Biochemist: What surface of the target does the binder cover?

Structural biologist: The end of a helix, the strand that follows it and a neighbouring loop, on a bacterial cyclophilin-like domain. The binder is a nanobody. Every structure and outcome here is a computed view of the interface, with no laboratory measurement behind it.

Biochemist: These are the sequences, numbered sequentially along each chain rather than by an antibody scheme.

Target: MIKDMQIDGTVLDVEWENNNTVKELKEELKQGEVTIQLSKYSDFEQVGELGKTYSSSDKRITAEAGDIMLYSGNKIVVFYGANTWEYTRIGKIKNLSKEEIKRLLSNSDVVLKIKME

Starting nanobody: QVQLQESGGGTVQPGGSLKLSCSAAPESGITIKAMGWFRQAPGQEREFVAGIRWSSVWTYYADSVKGRFTISRDNAMNAVYLQMNSVKAEDTAVYYCAAPTELGKPYRAESYNYWGQGTQVTVSS

Predicted structure:
Amino acid sequence: MIKDMQIDGTVLDVEWENNNTVKELKEELKQGEVTIQLSKYSDFEQVGELGKTYSSSDKRITAEAGDIMLYSGNKIVVFYGANTWEYTRIGKIKNLSKEEIKRLLSNSDVVLKIKME
Amino acid sequence: QVQLQESGGGTVQPGGSLKLSCSAAPESGITIKAMGWFRQAPGQEREFVAGIRWSSVWTYYADSVKGRFTISRDNAMNAVYLQMNSVKAEDTAVYYCAAPTELGKPYRAESYNYWGQGTQVTVSS
Repeated sequence: MIKDMQIDGTVLDVEWENNNTVKELKEELKQGEVTIQLSKYSDFEQVGELGKTYSSSDKRITAEAGDIMLYSGNKIVVFYGANTWEYTRIGKIKNLSKEEIKRLLSNSDVVLKIKME
Repeated sequence: QVQLQESGGGTVQPGGSLKLSCSAAPESGITIKAMGWFRQAPGQEREFVAGIRWSSVWTYYADSVKGRFTISRDNAMNAVYLQMNSVKAEDTAVYYCAAPTELGKPYRAESYNYWGQGTQVTVSS
């Protein structure tokens, strides 16, 4: 199980999607940990490289603040605003308000860490 | 060709700490994409300890060392480190660093083409 996701030390409670992307990510996390430097892109997302390509089932989706998406098979995207594009869902942040998410993600580039215990 | 050189081995007491280093000297035109640490105790097969992709995005650990050992790399140098904390008698082994020509499964020795000469770690009271 994915048990610890953090952005700049802030612990996130993420509701994970049930799909092949998340299944593959969980298998890698059984043996590894990921630390991703994210970068602000436009006024609605932080994006970073996952370091490998995952199975995806992209659909045209309107993402909103708190959504976590796979983009182009190899990038993780964490939203603090809205955008409509081709994504595969990874999960959704549940323990922060949209205002808290925007504060966390809109000011500077952040570091995402994911691990299992 | 990539030449790998381990250092930092020695004797340490149970519960203590030790930091291993591996420097890599690739020939011109060769890019190192990952590094791993393996170990071998007398009479045992070589076993995976830890691995890191050169981007530093992914790190990997054997269950036996998870939470105690940390792999890292120097962004300015072709070097990888293994910080060993809370060491146990079963950590006694020759430690080898290794690098692949192409990315593969990090825990499989078959994924690695270049190997160092090894450095001895001995955990004894």

How do they meet?

Structural biologist: Mainly through the nanobody's CDR2, whose Val57 and Thr59 form backbone hydrogen bonds with the target's strand at Thr35 and Glu33. Each variant is compared with its parent, the best design up to that point.

Biochemist: Would you expect arginine 53 to tyrosine, with valine 57 to histidine, to help the nanobody engage?

Structural biologist: No, the pair is predicted to hinder engagement. In the parent, CDR2's Arg53 grazes the target's Glu28, Gly51 and Lys52, while Val57 pairs with Thr35. The variant cannot be placed reliably, so neither substitution can be singled out.

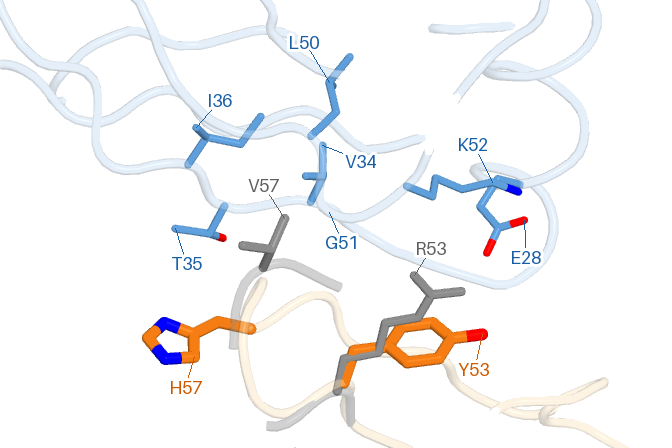
Arginine 53 to tyrosine and valine 57 to histidine, overlaid on the parent's pose, with old side chains gray, new ones orange and target residues including Glu28, Thr35 and Lys52 blue. Each close-up shows one of several predicted models, with close polar atoms joined by dashes; the text counts only contacts that most of the models share.

Biochemist: Does tryptophan 58 to phenylalanine weaken or strengthen the grip?

Structural biologist: It weakens the predicted grip greatly. CDR2's Trp58 nestles between the target's helix (Leu25, Glu28, Leu29) and strand (Gly32, Glu33, Val34), and hydrogen-bonds to the backbone of Leu50. Phenylalanine is smaller and lacks the indole NH, which may be why no dependable arrangement emerges.

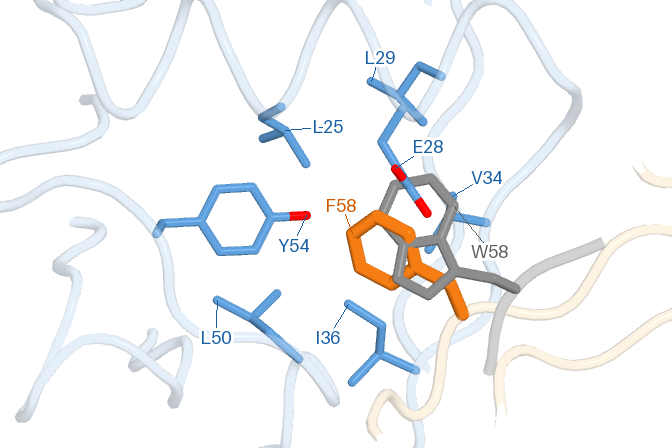
Tryptophan 58 to phenylalanine, with the target's Leu25, Leu29, Val34 and Leu50.

Biochemist: True or false: tryptophan 58 to methionine changes binding very little.

Structural biologist: False; predicted binding deteriorates sharply, and the nanobody's position becomes uncertain. Methionine is hydrophobic, but its flexible chain offers neither a broad, flat face nor a donor for the target's Leu50 backbone.

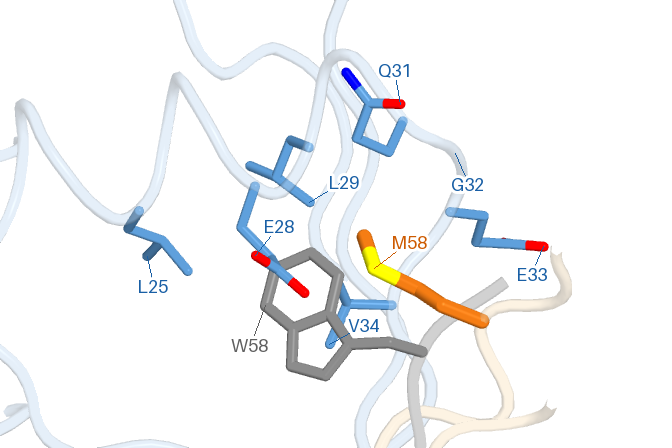
Tryptophan 58 to methionine, with the target's Leu25, Glu28, Leu29 and Val34.

Biochemist: Does tyrosine 107 to leucine weaken the interaction?

Structural biologist: No, the modelled interaction tightens, and this becomes the parent. Both side chains at this CDR3 position rest against the target's Gln31. Leucine may fit there more comfortably, but the contacts don't explain the gain.

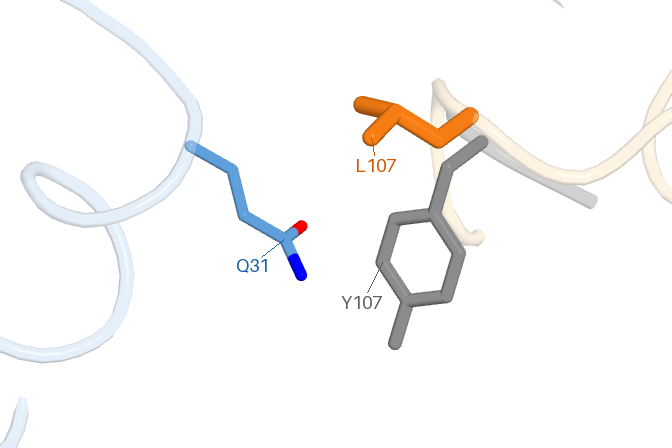
Tyrosine 107 to leucine, with the target's Gln31.

Biochemist: With glutamate 102 to valine and leucine 107 to tyrosine, is the nanobody a weaker or stronger partner?

Structural biologist: Weaker, the prediction suggests. Neither residue at CDR3 position 102 keeps in contact with the target, and Tyr107 returns to the target's Gln31. Undoing the previous gain could account for the loss, so the valine's own effect is unknown.

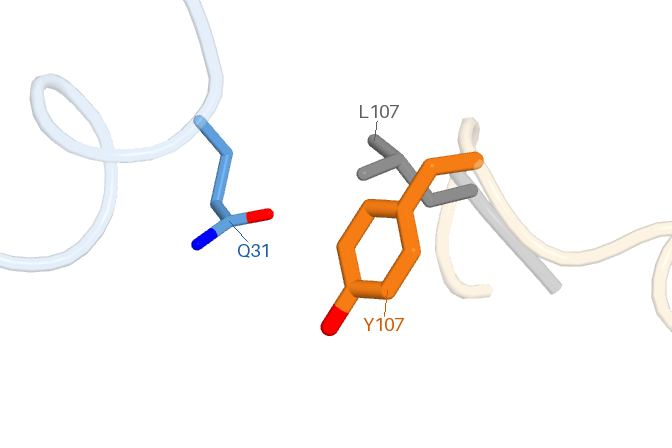
Leucine 107 to tyrosine, with the target's Gln31.

Biochemist: Is complex formation favoured or disfavoured by tryptophan 58 to tyrosine plus tyrosine 60 to methionine?

Structural biologist: Strongly disfavoured in the prediction, with no trustworthy placement. Besides Trp58, this removes CDR2's Tyr60, which lies across the target's Glu28, Gln31 and Gly32 and hydrogen-bonds to Glu28. Losing tryptophan could be enough, but the effects aren't separated.

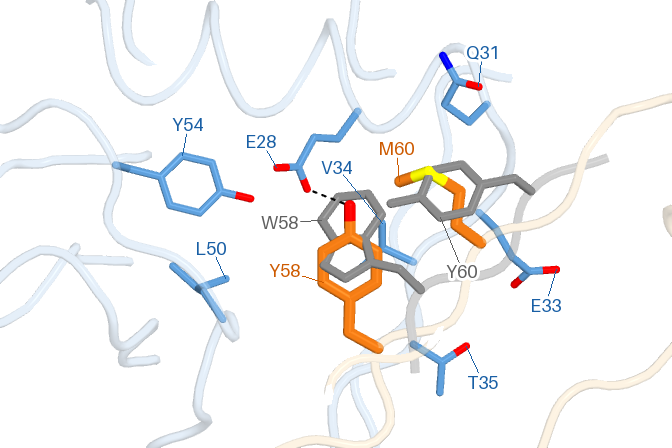
Tryptophan 58 to tyrosine and tyrosine 60 to methionine, with the target's Glu28, Gln31, Val34 and Leu50.

Biochemist: Should serine 55 to valine, with tyrosine 60 to phenylalanine, help engagement?

Structural biologist: Yes, a large improvement is predicted, and both are carried forward. CDR2's Ser55 has no lasting contact, whereas valine settles against the target's Gly51, where the lack of a side chain leaves backbone accessible. Phe60 covers the same residues as tyrosine, without the bond to Glu28. The nanobody's framework Tyr61 gains a backbone hydrogen bond with the target's Gln31, extending the strand pairing, while Trp58 loses touch with Gly32 and Glu33. This variant alone cannot divide the credit.

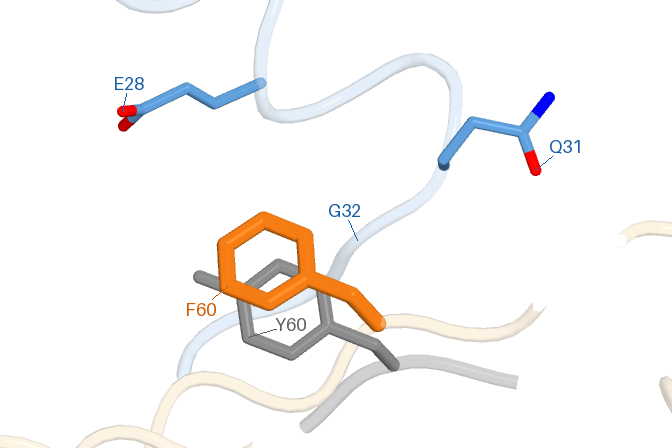
Tyrosine 60 to phenylalanine, with the target's Glu28, Gln31 and Gly32.

Biochemist: Is the grip weakened or strengthened by arginine 53 to isoleucine?

Structural biologist: Greatly weakened, as modelled. In this parent, Arg53 forms a salt bridge with the target's Glu28, despite the like charge of the target's Lys52 nearby. Isoleucine is short and uncharged, and the lost bridge plausibly explains why the nanobody finds no clear position.

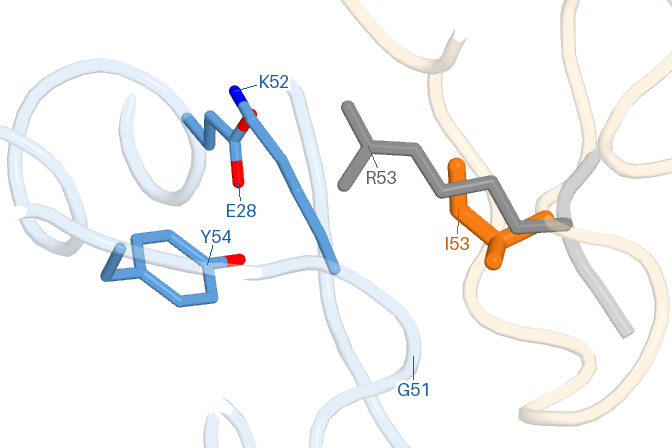
Arginine 53 to isoleucine, overlaid on the parent's pose, with the target's Glu28, Gly51 and Lys52.

Biochemist: True or false: leucine 107 to asparagine makes little difference.

Structural biologist: False; computed binding falls steeply. Asparagine still lies against the target's Gln31 and even adds a hydrogen bond to it. The contacts don't explain the loss, but an extra hydrogen bond is evidently no guarantee of improvement.

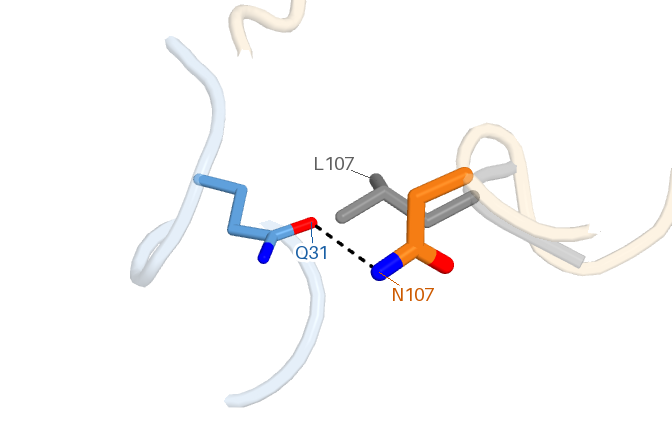
Leucine 107 to asparagine, with the target's Gln31.

Biochemist: Does phenylalanine 60 to tyrosine weaken the interaction?

Structural biologist: Yes, markedly so in the prediction. The hydroxyl bonds to the target's Glu28 again, but the nanobody's Tyr61 loses its backbone bond to Gln31. Its Ser56 also switches backbone partners, from the target's Glu49 to Leu50, and Trp58 regains Glu33. Since Val55 stays, this isolates the benefit of phenylalanine. I infer that the hydroxyl shifts CDR2 at the expense of strand pairing.

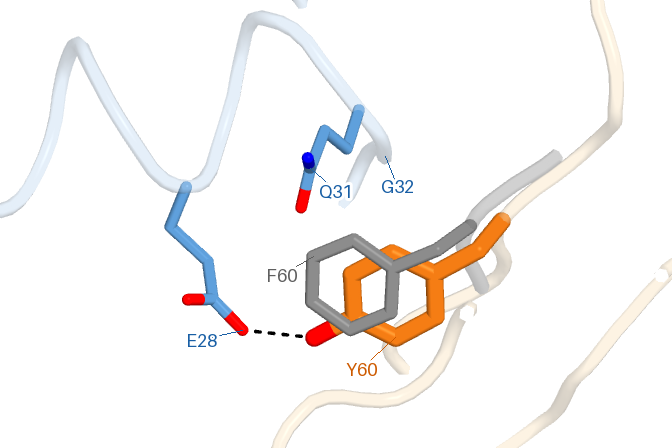
Phenylalanine 60 to tyrosine, with the target's Glu28, Gln31 and Gly32.

Biochemist: Is the phenylalanine 60 to asparagine variant a weaker or stronger partner?

Structural biologist: Much weaker, by prediction, and its placement is unresolved. A small amide probably cannot replace the ring spread over the target's Glu28, Gln31 and Gly32. Together with tyrosine, that suggests a preference for a wholly nonpolar ring.

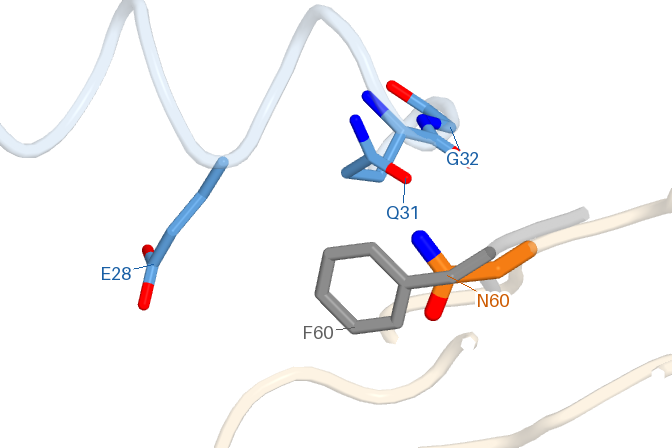
Phenylalanine 60 to asparagine, with the target's Glu28, Gln31 and Gly32.

Biochemist: Is complex formation favoured or disfavoured by leucine 107 to serine?

Structural biologist: Neither; it is predicted to stay about the same, and the parent keeps leucine. Serine trades nonpolar contact with the target's Gln31 for a hydrogen bond. Since serine is tolerated and asparagine isn't, polarity alone cannot explain this position.

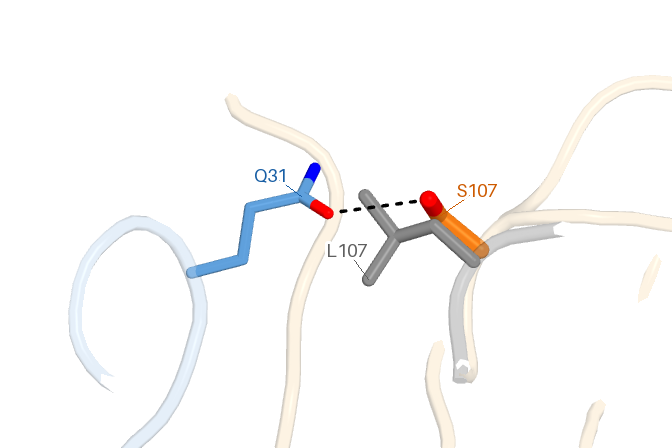
Leucine 107 to serine, with the target's Gln31.

Biochemist: Would you expect serine 56 to tryptophan, with leucine 107 to isoleucine, to help?

Structural biologist: No, they are expected to hinder engagement severely, leaving the binding mode uncertain. The parent's Ser56, in CDR2, tucks against the target's Ile36 and bonds to the Glu49 backbone. Tryptophan may be too bulky there, but isoleucine also changes the shape presented to Gln31, so either could be responsible.

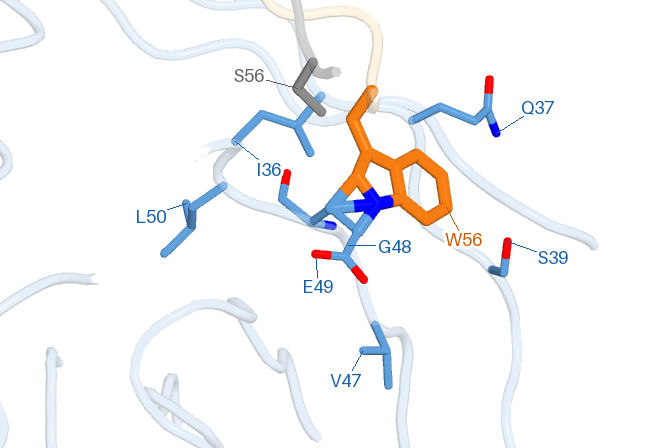
Serine 56 to tryptophan, with the target's Ile36, Glu49 and Leu50.

Biochemist: Does leucine 103 to arginine weaken or strengthen the grip?

Structural biologist: The computed grip weakens greatly. CDR3's Leu103 only brushes the target's Gly51 and Lys52. Arginine presses against Lys52, as the nanobody's Arg53 now does too. That adds contact, but the clustered positive charges probably repel.

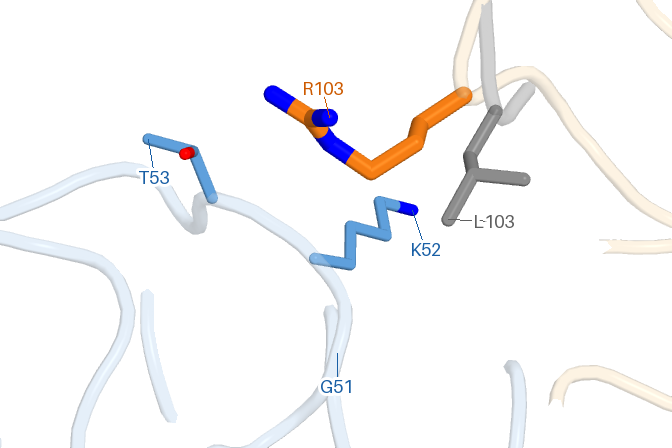
Leucine 103 to arginine, with the target's Gly51, Lys52 and Thr53.

Biochemist: True or false: tryptophan 58 to leucine hardly changes binding.

Structural biologist: False; predicted binding deteriorates badly, with no convincing arrangement. Leucine presumably cannot span the target's Leu25, Glu28, Leu29 and Val34 as the indole does, and its side chain cannot bond to Leu50. Hydrophobicity alone seems insufficient.

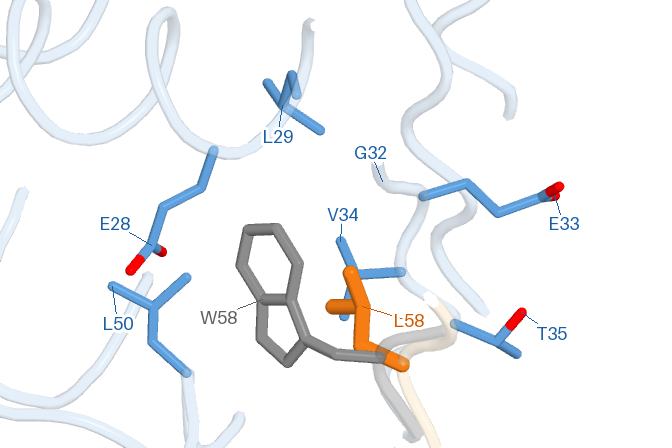
Tryptophan 58 to leucine, overlaid on the parent's pose, with the target's Glu28, Leu29, Val34 and Leu50.

Biochemist: Does threonine 59 to leucine weaken the interaction?

Structural biologist: No, it is predicted to tighten, and this variant becomes the parent. Leucine keeps the backbone bond to the target's Glu33 and also leans on that residue. Glutamate has a nonpolar stem beneath its charge, which the longer leucine may reach better.

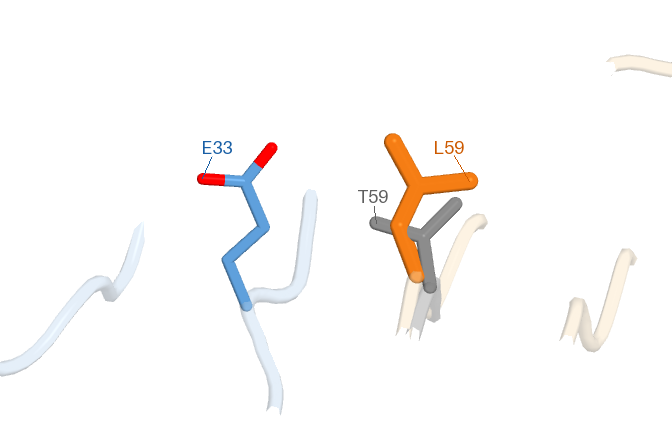
Threonine 59 to leucine, with the target's Glu33.

Biochemist: Does leucine 59 to tyrosine make a weaker or stronger partner?

Structural biologist: Weaker, it appears from the prediction. The backbone bond to the target's Glu33 survives, but the side-chain contact goes. The nanobody's Trp58 touches Gly32 but loses its bond to Leu50, while Ser56 moves its bond from Glu49 to Leu50 and rests against it. The ring seems to unsettle CDR2.

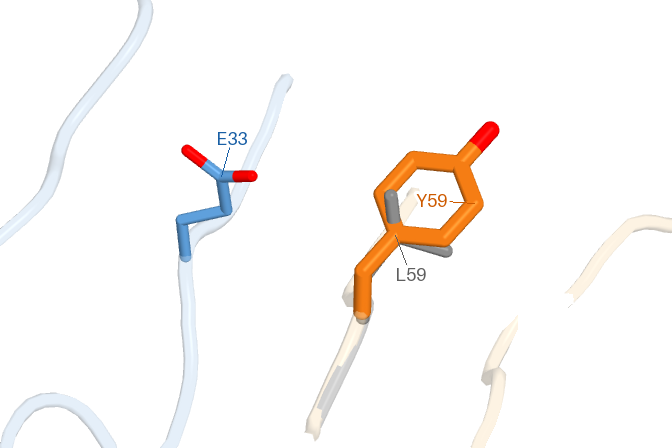
Leucine 59 to tyrosine, with the target's Glu33.

Biochemist: Which design is best overall?

Structural biologist: The one combining serine 55 to valine, threonine 59 to leucine, tyrosine 60 to phenylalanine and tyrosine 107 to leucine. Its interface is confidently modelled, and its predicted binding is far better than the starting design's.

Final nanobody: QVQLQESGGGTVQPGGSLKLSCSAAPESGITIKAMGWFRQAPGQEREFVAGIRWVSVWLFYADSVKGRFTISRDNAMNAVYLQMNSVKAEDTAVYYCAAPTELGKPLRAESYNYWGQGTQVTVSS

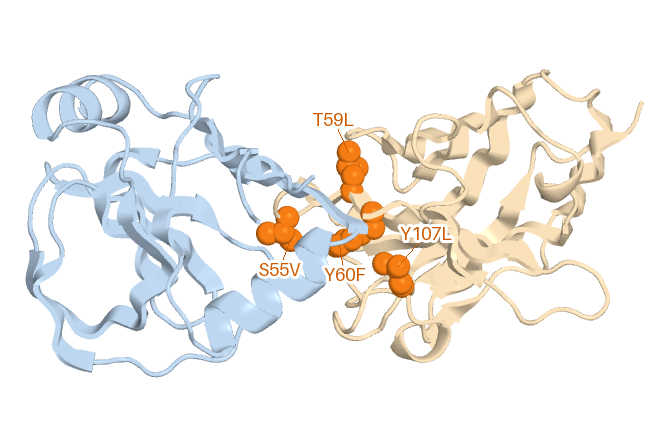
The final complex, with the target pale blue, the nanobody pale orange and side chains that differ from the start as orange spheres.

Biochemist: So what does this target want from a binder?

Structural biologist: The predictions favour a CDR2 whose residues 57, 59 and 61, the last just into the framework, pair by backbone with the target's Thr35, Glu33 and Gln31. They favour tryptophan at 58 between helix and strand, arginine at 53 for Glu28, phenylalanine at 60 over Glu28 and Gly32, and leucine at 59 against Glu33. Val55 by the target's Gly51 and the small Ser56 by Ile36 belong to the best design, though neither is tested alone. In CDR3, leucine suits 103 beside Lys52 and 107 beside Gln31, where serine does about as well.

They disfavour smaller replacements for Trp58, losing Arg53, more positive charge near the target's Lys52, tyrosine at 59, and tyrosine or asparagine at 60 or 107. Above all, they argue against gaining a side-chain hydrogen bond at the cost of the backbone pairing.